Side chains at the interface of a nanobody and Protein YjdM homolog

A loop lysine on the target, Protein YjdM homolog, offers a binder two kinds of contact: a charged tip for a salt bridge and a backbone for hydrogen bonds. Beside it lies a patch of leucine and isoleucine. Every structure and binding verdict here comes from computation, not experiment.

The target sequence is: MRLLYVIKKENPMDQMPNCPKCQSEYVYHDSINFVCPDCGNEWDNNEIQESDDDQLIVKDSNGNLLAEGDNVLLIKDLKLKGSSEVLKKGTKFKNIRLVNGDHNVDCGKIMLKSEFLKKA

The starting nanobody is: QLQLQESGPGLVKPSETLSLTCTVSGGSVRDEFYYWGWIRQPPGKGLEWIGHIDNLGNTNYNPSLENRVTISVDTSKNQFSLKLSSVTAADTAVYYCAREPNENTEDIKPKGGYRGQGTLVTVSS

Structure prediction before any mutation:
Amino acid sequence: MRLLYVIKKENPMDQMPNCPKCQSEYVYHDSINFVCPDCGNEWDNNEIQESDDDQLIVKDSNGNLLAEGDNVLLIKDLKLKGSSEVLKKGTKFKNIRLVNGDHNVDCGKIMLKSEFLKKA
Amino acid sequence: QLQLQESGPGLVKPSETLSLTCTVSGGSVRDEFYYWGWIRQPPGKGLEWIGHIDNLGNTNYNPSLENRVTISVDTSKNQFSLKLSSVTAADTAVYYCAREPNENTEDIKPKGGYRGQGTLVTVSS
């Protein structure tokens, strides 16, 4: 059974805050905390964010450091589970963001693992 | 821009079938990264997930509703639909169509759920 997702609203008065870690627009509230469905971050509206001093270190497949705004290339074909479609080796993603979690590179429409990417 | 628009009758008689259609613009129901779903909110209650369909026609339904629910997709019209049979007054709700990220991926995680504006369906004689 599929759980409810935070669904983006276009009305500014109803807009939830973006995730402070991955900047997801799809944050929802579970009556106690804000919850990010994209990275799994949970926070209280009154909490002080401590992430400014915690540097997120993300390395590409070659061990090179990735930074916000970098361009990256996919190093192997990736398959969507249960699908015949494939994200091809060599696909370029521009202006990446870095996030906590398993899929630590935000490539815009999708999130990927840095182990499948190389700095372009 | 992605837009999801619900359409269908706002009034349904008890024991009949509730039928709604969601028209997708600014996106494609063929997109493998997403499920296409229905949720509802009865008056004064929280959101209830009804179910969803993927681009291949595979469905998952809320177990409490699964014996009355059919979700289908029409790729030629870029639409997906809900049928809920044998309705009662308890099925009165605001119904929303939605785009849900496909979370069955291991290597690729899609972003971007969206919900339509919603349409009130009243079940009454």

Residues are numbered sequentially along each chain, not by an antibody scheme. The lysine is target Lys109, which pairs with Asp31 in the binder's CDR1 loop and with the backbone of Lys111 in CDR3. Each variant is compared with its parent, the best design so far.

The first variant combines Tyr34→Trp in CDR1 with Ile108→Thr and Gly113→Arg in CDR3. Binder Ile108 nestles among target Leu78, Leu87, Ile110 and Leu112, while Tyr34 and Gly113 graze target Lys109 and Tyr26, respectively. Does the modelled hold change? Yes, the binder loses hold, and no reliable pose emerges. A small, polar threonine probably suits that greasy patch poorly, though the other changes may share the blame.

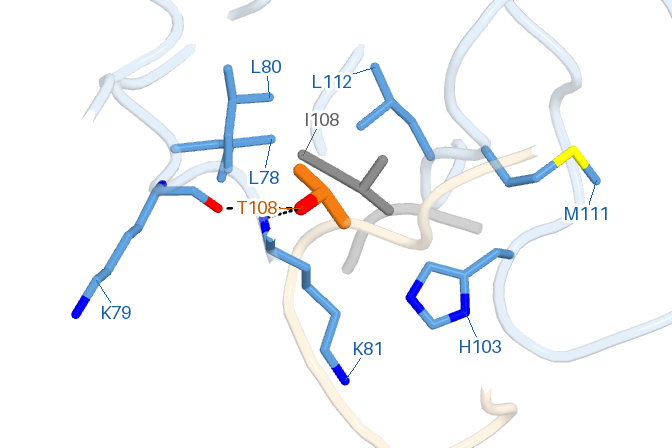
Ile108→Thr near target Leu78, Leu80 and Leu112, with the old side chain gray, the new one orange and target residues blue. The close-ups each come from a single predicted structure, whose polar contacts are dashed; the text goes by what most predictions agree on, which may be fewer bonds.

In CDR1, Asp31 forms its salt bridge with target Lys109, and Glu32 rests against target Leu80 and the like-charged Glu85. Would a variant with Asp31→Ala and Glu32→Leu bind better or worse than the parent? Worse, by prediction, with no dependable placement. Losing the salt bridge may cost more than relieving the repulsion gains, but neither change is tested alone.

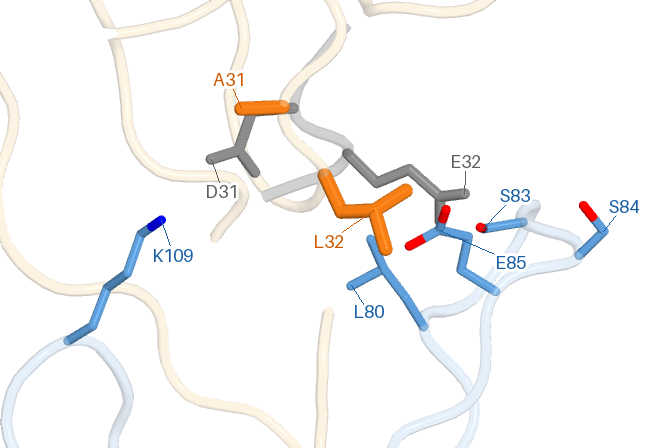
Asp31→Ala and Glu32→Leu, laid onto the parent's pose, near target Leu80, Glu85 and Lys109.

Gly112 in CDR3 only brushes target Tyr26. Does Gly112→Glu improve binding, or is it a liability? It is a predicted liability, leaving the pose uncertain. So faint a contact does not explain the loss; the loop may need glycine's flexibility or small size here.

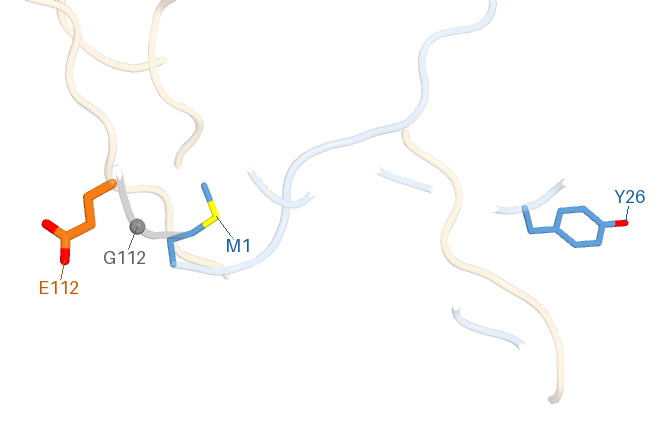
Gly112→Glu with target Met1 and Tyr26.

Pro110 in CDR3 lightly touches target Lys109 and Ile110. If we swap in Pro110→Arg, does the binder hold on any differently? Yes, its computed hold weakens, and it finds no convincing pose. A long, positive side chain plausibly fits badly beside a lysine and a hydrophobic isoleucine.

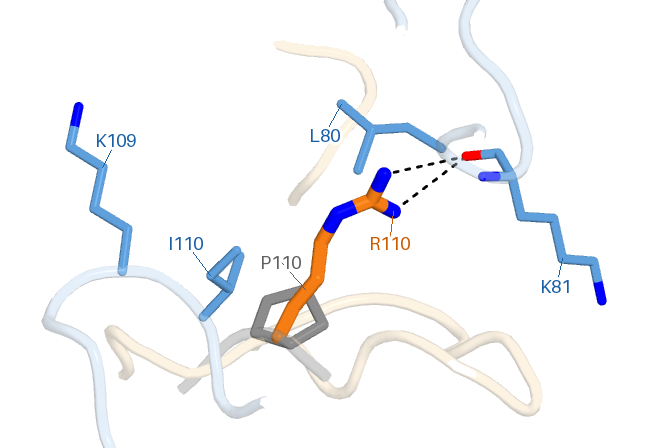
Pro110→Arg near target Lys109 and Ile110.

Binder Lys111 forms a salt bridge with target Asp106 and lies along target Lys109 and Met111, while Tyr114, also in CDR3, skims target Tyr26. Would Lys111→Leu with Tyr114→Ile bind better or worse? Worse than the parent in the prediction, with no settled pose. Leucine cannot pair with aspartate's charge, a likely cost, although the effect of Tyr114→Ile cannot be separated.

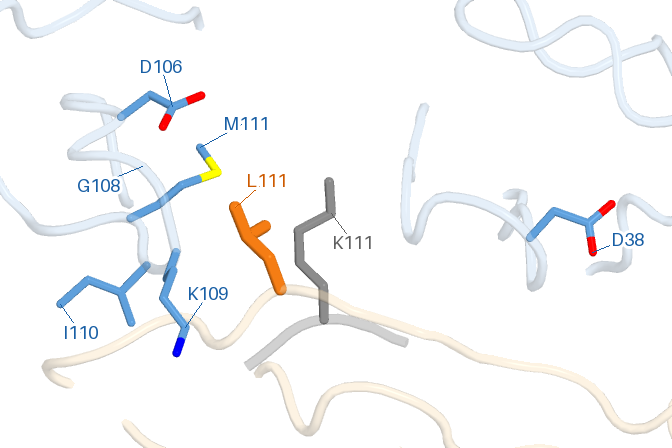
Lys111→Leu near target Asp106, Lys109 and Met111.

Glu100 in CDR3 has no lasting target contact, and binder Tyr114 just reaches target Tyr26. Does Glu100→Ile with Tyr114→Met help or hinder binding? Neither; the pair is predicted to be neutral and is not kept. The pose shifts, Ile100 meets target Leu3, and Met114 finds no steady partner. An added hydrophobic contact need not make a better interface.

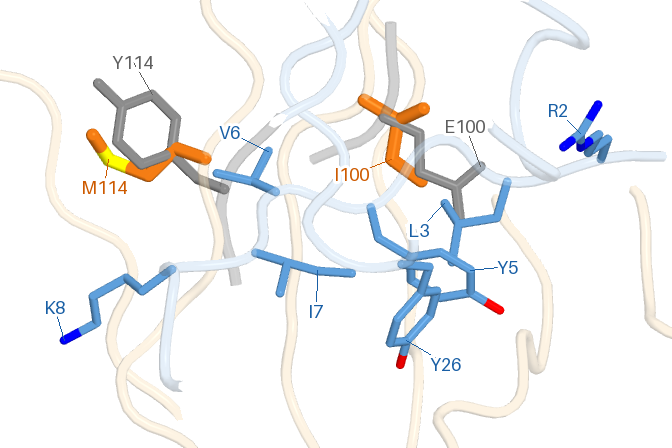
Glu100→Ile and Tyr114→Met with target Arg2, Leu3 and Tyr26.

Another CDR3 variant carries Pro101→Asp, Lys109→Trp and Tyr114→Glu. The binder's own Lys109 lies against target Asp38, His103 and Met111, pairing backbones with the methionine, while Pro101 and Tyr114 graze target Arg2 and Tyr26. Is the hold any different? Yes, the modelled binder loses hold and cannot be placed reliably. Bulky tryptophan might disturb the backbone pairing, or losing proline might loosen the loop.

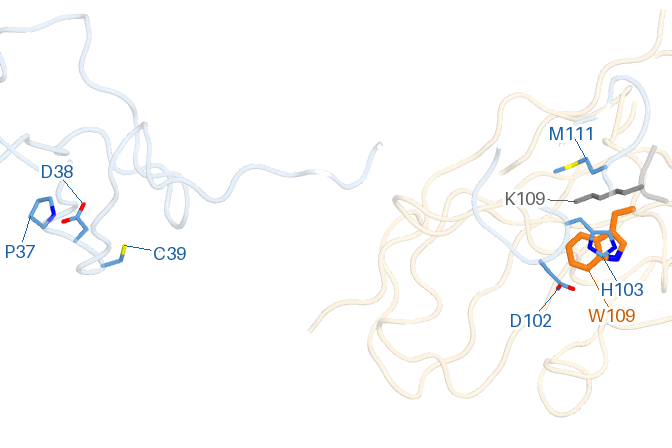
Binder Lys109→Trp near target Asp38, His103 and Met111.

Asp107 in CDR3 leans on target Leu78 and Phe116. Would the Asp107→Ser variant bind better or worse than the parent? It is expected to bind worse, and its pose is unresolved. Serine may be too short to keep those contacts, or the aspartate may help shape the loop beside binder Ile108.

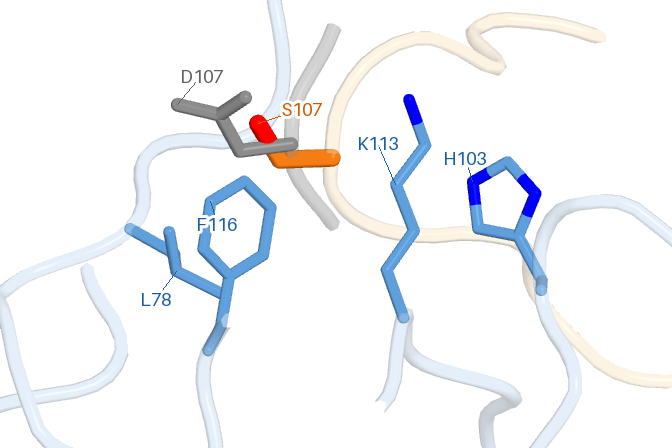
Asp107→Ser near target Leu78, Lys113 and Phe116.

Asn102 in CDR3 makes only glancing contact with target Arg2 and Leu80. Does Asn102→Arg improve binding, or is it a liability? It greatly improves predicted binding, and this variant becomes the parent. Arg102 hydrogen-bonds to the backbone of target Lys81. The pose shifts, bringing Asn55 and Leu56 of CDR2 onto target Glu85 and taking binder Glu32 away from that like charge. Arginine's reach probably lets it secure a loop that asparagine cannot.

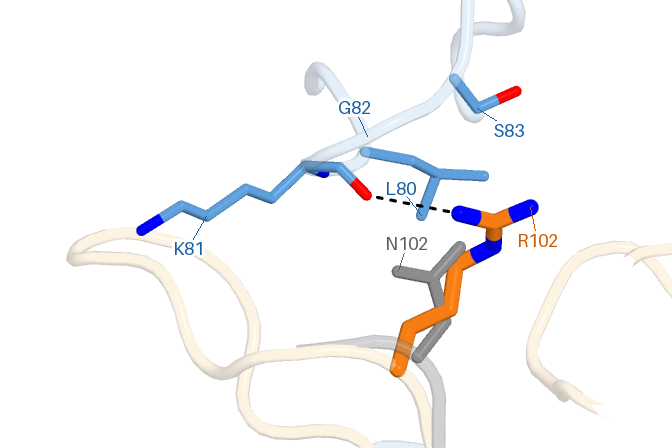
Asn102→Arg, with the old binder laid onto the new pose, near target Leu80, Lys81 and Gly82.

Asn58 in CDR2 brushes target Gly82, and binder Lys111 still pairs with target Asp106. If we swap in Asn58→Arg and Lys111→Thr, does the hold change? Yes, it is predicted to weaken. Arg58 bonds to the backbone of target Gly82, and Thr111 to that of target Gly108 and Lys109, but the salt bridge is gone. In the shifted pose, target Glu85 loses its CDR2 contacts and again sits near binder Glu32. The new hydrogen bonds apparently cannot repay these losses.

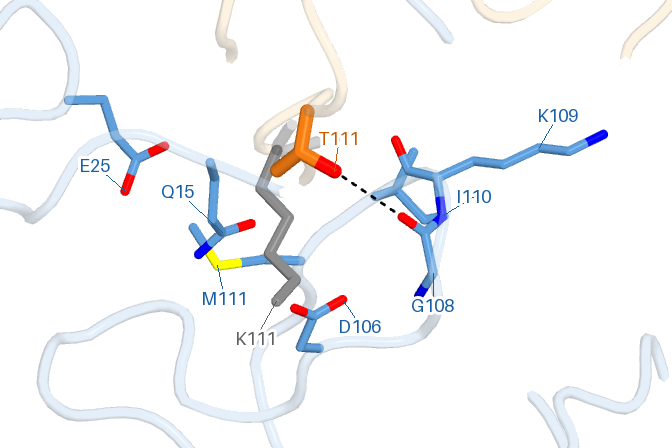
Lys111→Thr near target Asp106, Gly108 and Lys109.

Binder Tyr34 now rests on target Lys109, Asp54 in CDR2 skims target Gly82, and Glu106 in CDR3 has a backbone hydrogen bond with target His103. Would Tyr34→Gln, Asp54→Ala and Glu106→Lys together bind better or worse? Far worse than the parent, as computed. Gln34 and Ala54 make no stable contact, while Lys106 has backbone hydrogen bonds with target His103 and Lys113. The pose moves, parting binder Arg102 from target Lys81 and binder Pro110 from target Ile110. A positive charge near target Lys113 may contribute, but no change is isolated.

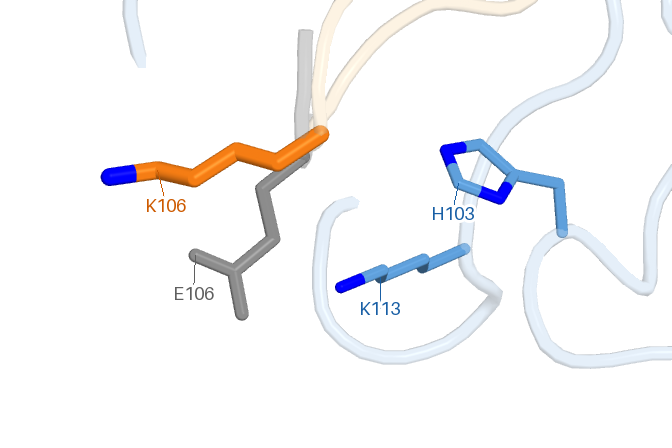
Glu106→Lys with target His103 and Lys113.

Phe33 in CDR1 presses on target Leu80, Leu87, Lys109 and Ile110, whereas Arg99 in CDR3 has no regular partner on the target. Is Phe33→Thr with Arg99→Lys an improvement or a liability? It is a severe predicted liability, with no trustworthy pose. Removing the aromatic ring from the hydrophobic patch is the likelier cause, though Arg99 could support the loop from within.

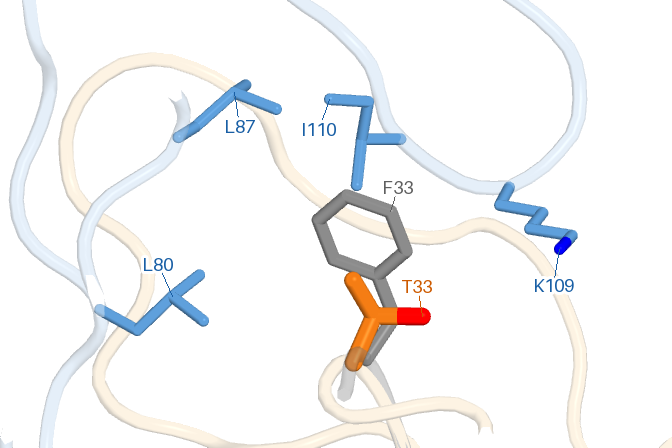
Phe33→Thr, laid onto the parent's pose, near target Leu80, Leu87, Lys109 and Ile110.

Binder Gly113 has no persistent target contact in this parent. With Gly113→Asp, does the binder hold on any differently? Yes, its modelled hold is far weaker. Asp113 touches target Val6, and binder Thr105 gains a backbone hydrogen bond with target His103, so the contacts do not explain the drop. Glycine may permit a backbone shape that aspartate strains.

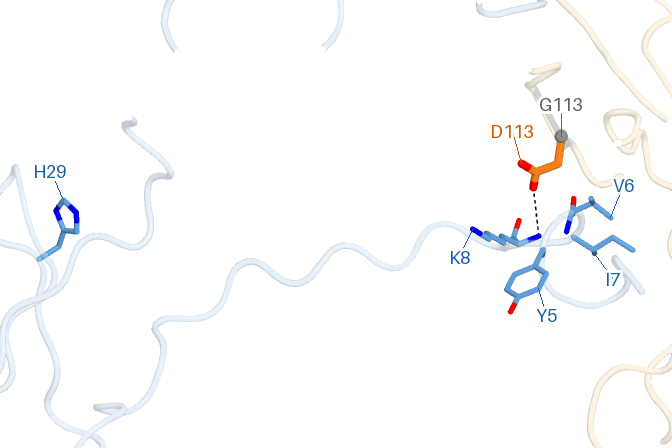
Gly113→Asp near target Val6, Lys8 and His29.

Binder Pro110 sits against target Ile110, while binder Tyr114 has no steady contact. Would Pro110→Ile with Tyr114→Trp bind better or worse? Better, by prediction, and both changes carry forward. The new isoleucine keeps the contact with target Ile110, and Trp114 meets target Ser31. As the pose adjusts, binder Leu47 and Arg115 reach target Pro37 and Tyr28, respectively. A better hydrophobic fit or the wider footprint could account for the gain.

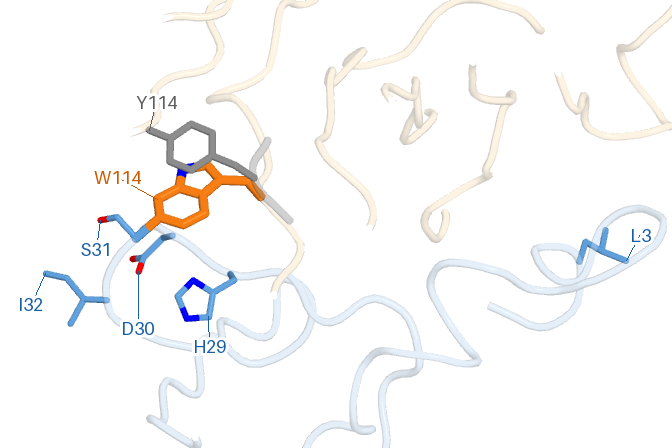
Tyr114→Trp near target His29, Asp30 and Ser31.

In this new parent, binder Gly113 lies at the fringe of target Met16, Tyr28, His29 and Asp30. Does Gly113→Thr help binding or hurt it? It hurts predicted binding. The pose shifts and Thr113 finds no lasting contact. Since a neutral side chain is disfavored as well as an acidic one, the need is probably for glycine's compactness or backbone freedom.

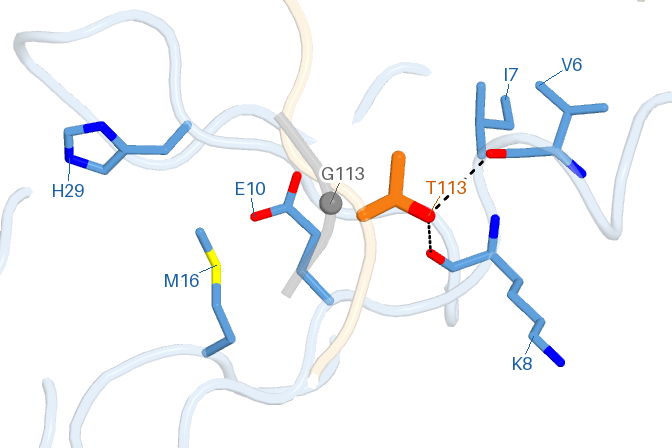
Gly113→Thr near target Val6, Met16 and His29.

Binder Glu32 touches target Leu80, Tyr35 in CDR1 grazes target Lys81, and binder Lys111 engages target Asp106, Gly108, Lys109 and Met111. If we swap in Glu32→Met, Tyr35→Phe and Lys111→Arg, does the hold change? Yes, the binder is predicted to hold on better, and this variant becomes the parent. Met32 spreads across target Leu80, Glu85 and Val86, Phe35 has no steady contact, and Arg111 preserves the salt bridge and hydrogen bonds. The pose shifts, giving binder Glu103 a salt bridge with target Lys81, while some contacts lapse, including that of Trp114 with target Ser31. Uncharged methionine plausibly suits this partly greasy, partly acidic surface, but the credit belongs to the set.

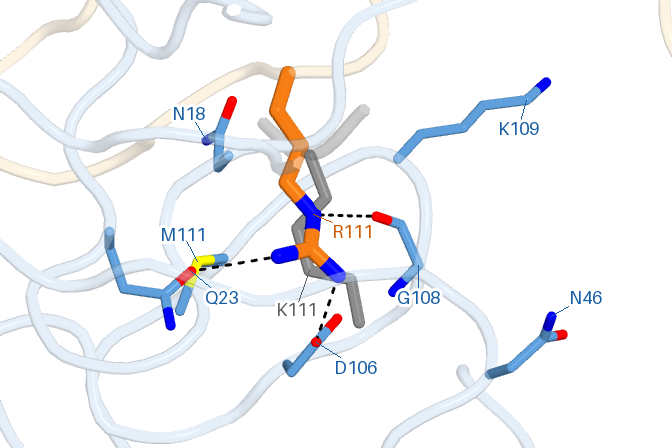
Lys111→Arg near target Asp106, Gly108, Lys109 and Met111.

Binder Tyr34 lies on target Lys109, and Glu103 in CDR3 holds its salt bridge with target Lys81. Would Tyr34→Asp with Glu103→Trp bind better or worse? Neither; computed binding is about the same, so the parent stays. Asp34 gains a salt bridge with target Lys109, while Trp103 touches target Lys81 without pairing charges. The shifted pose also brings binder Arg99 near the like charge of target Lys109. Gains and losses may simply cancel.

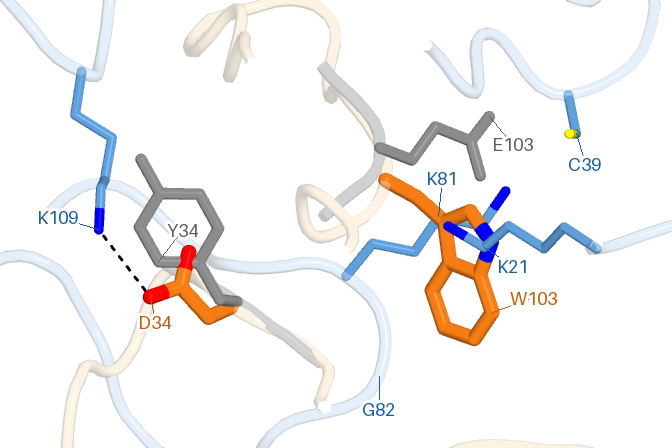
Tyr34→Asp and Glu103→Trp, with the old binder laid onto the new pose, near target Lys81 and Lys109.

The best design overall carries Glu32→Met, Tyr35→Phe, Asn102→Arg, Pro110→Ile, Lys111→Arg and Tyr114→Trp. It is predicted to bind far better than the start, with a confidently modelled interface.

Its sequence is: QLQLQESGPGLVKPSETLSLTCTVSGGSVRDMFYFWGWIRQPPGKGLEWIGHIDNLGNTNYNPSLENRVTISVDTSKNQFSLKLSSVTAADTAVYYCAREPRENTEDIKIRGGWRGQGTLVTVSS

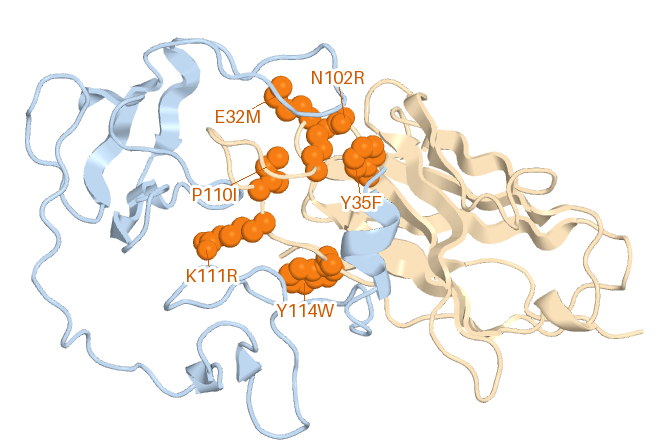
The final complex, with the target pale blue, the binder pale orange and side chains that differ from the start as orange spheres.

The predictions favor a binder that covers target Leu78, Leu80, Leu87, Ile110 and Leu112 with hydrophobic side chains, chiefly Phe33 and Ile108. Methionine at binder position 32 and isoleucine at 110 extend that cover, though each arrives alongside other changes. Binder positions 109 and 111 pair their backbones with target Met111 and Lys109.

Around this core, the favored design has an acid at binder position 31 for target Lys109 and a long, positive side chain at 111 for target Asp106. Arginine at binder position 102, reaching the backbone of target Lys81 and Gly82, is the one gain traced to a single change.

The predictions also favor keeping binder Asp107, Gly112 and Gly113, and avoiding arginine at 110. Less certainly, because the evidence comes from combined changes, they warn against small polar residues at binder positions 33 and 108, a reversed charge at 106, and giving up the salt bridges at 31 and 111.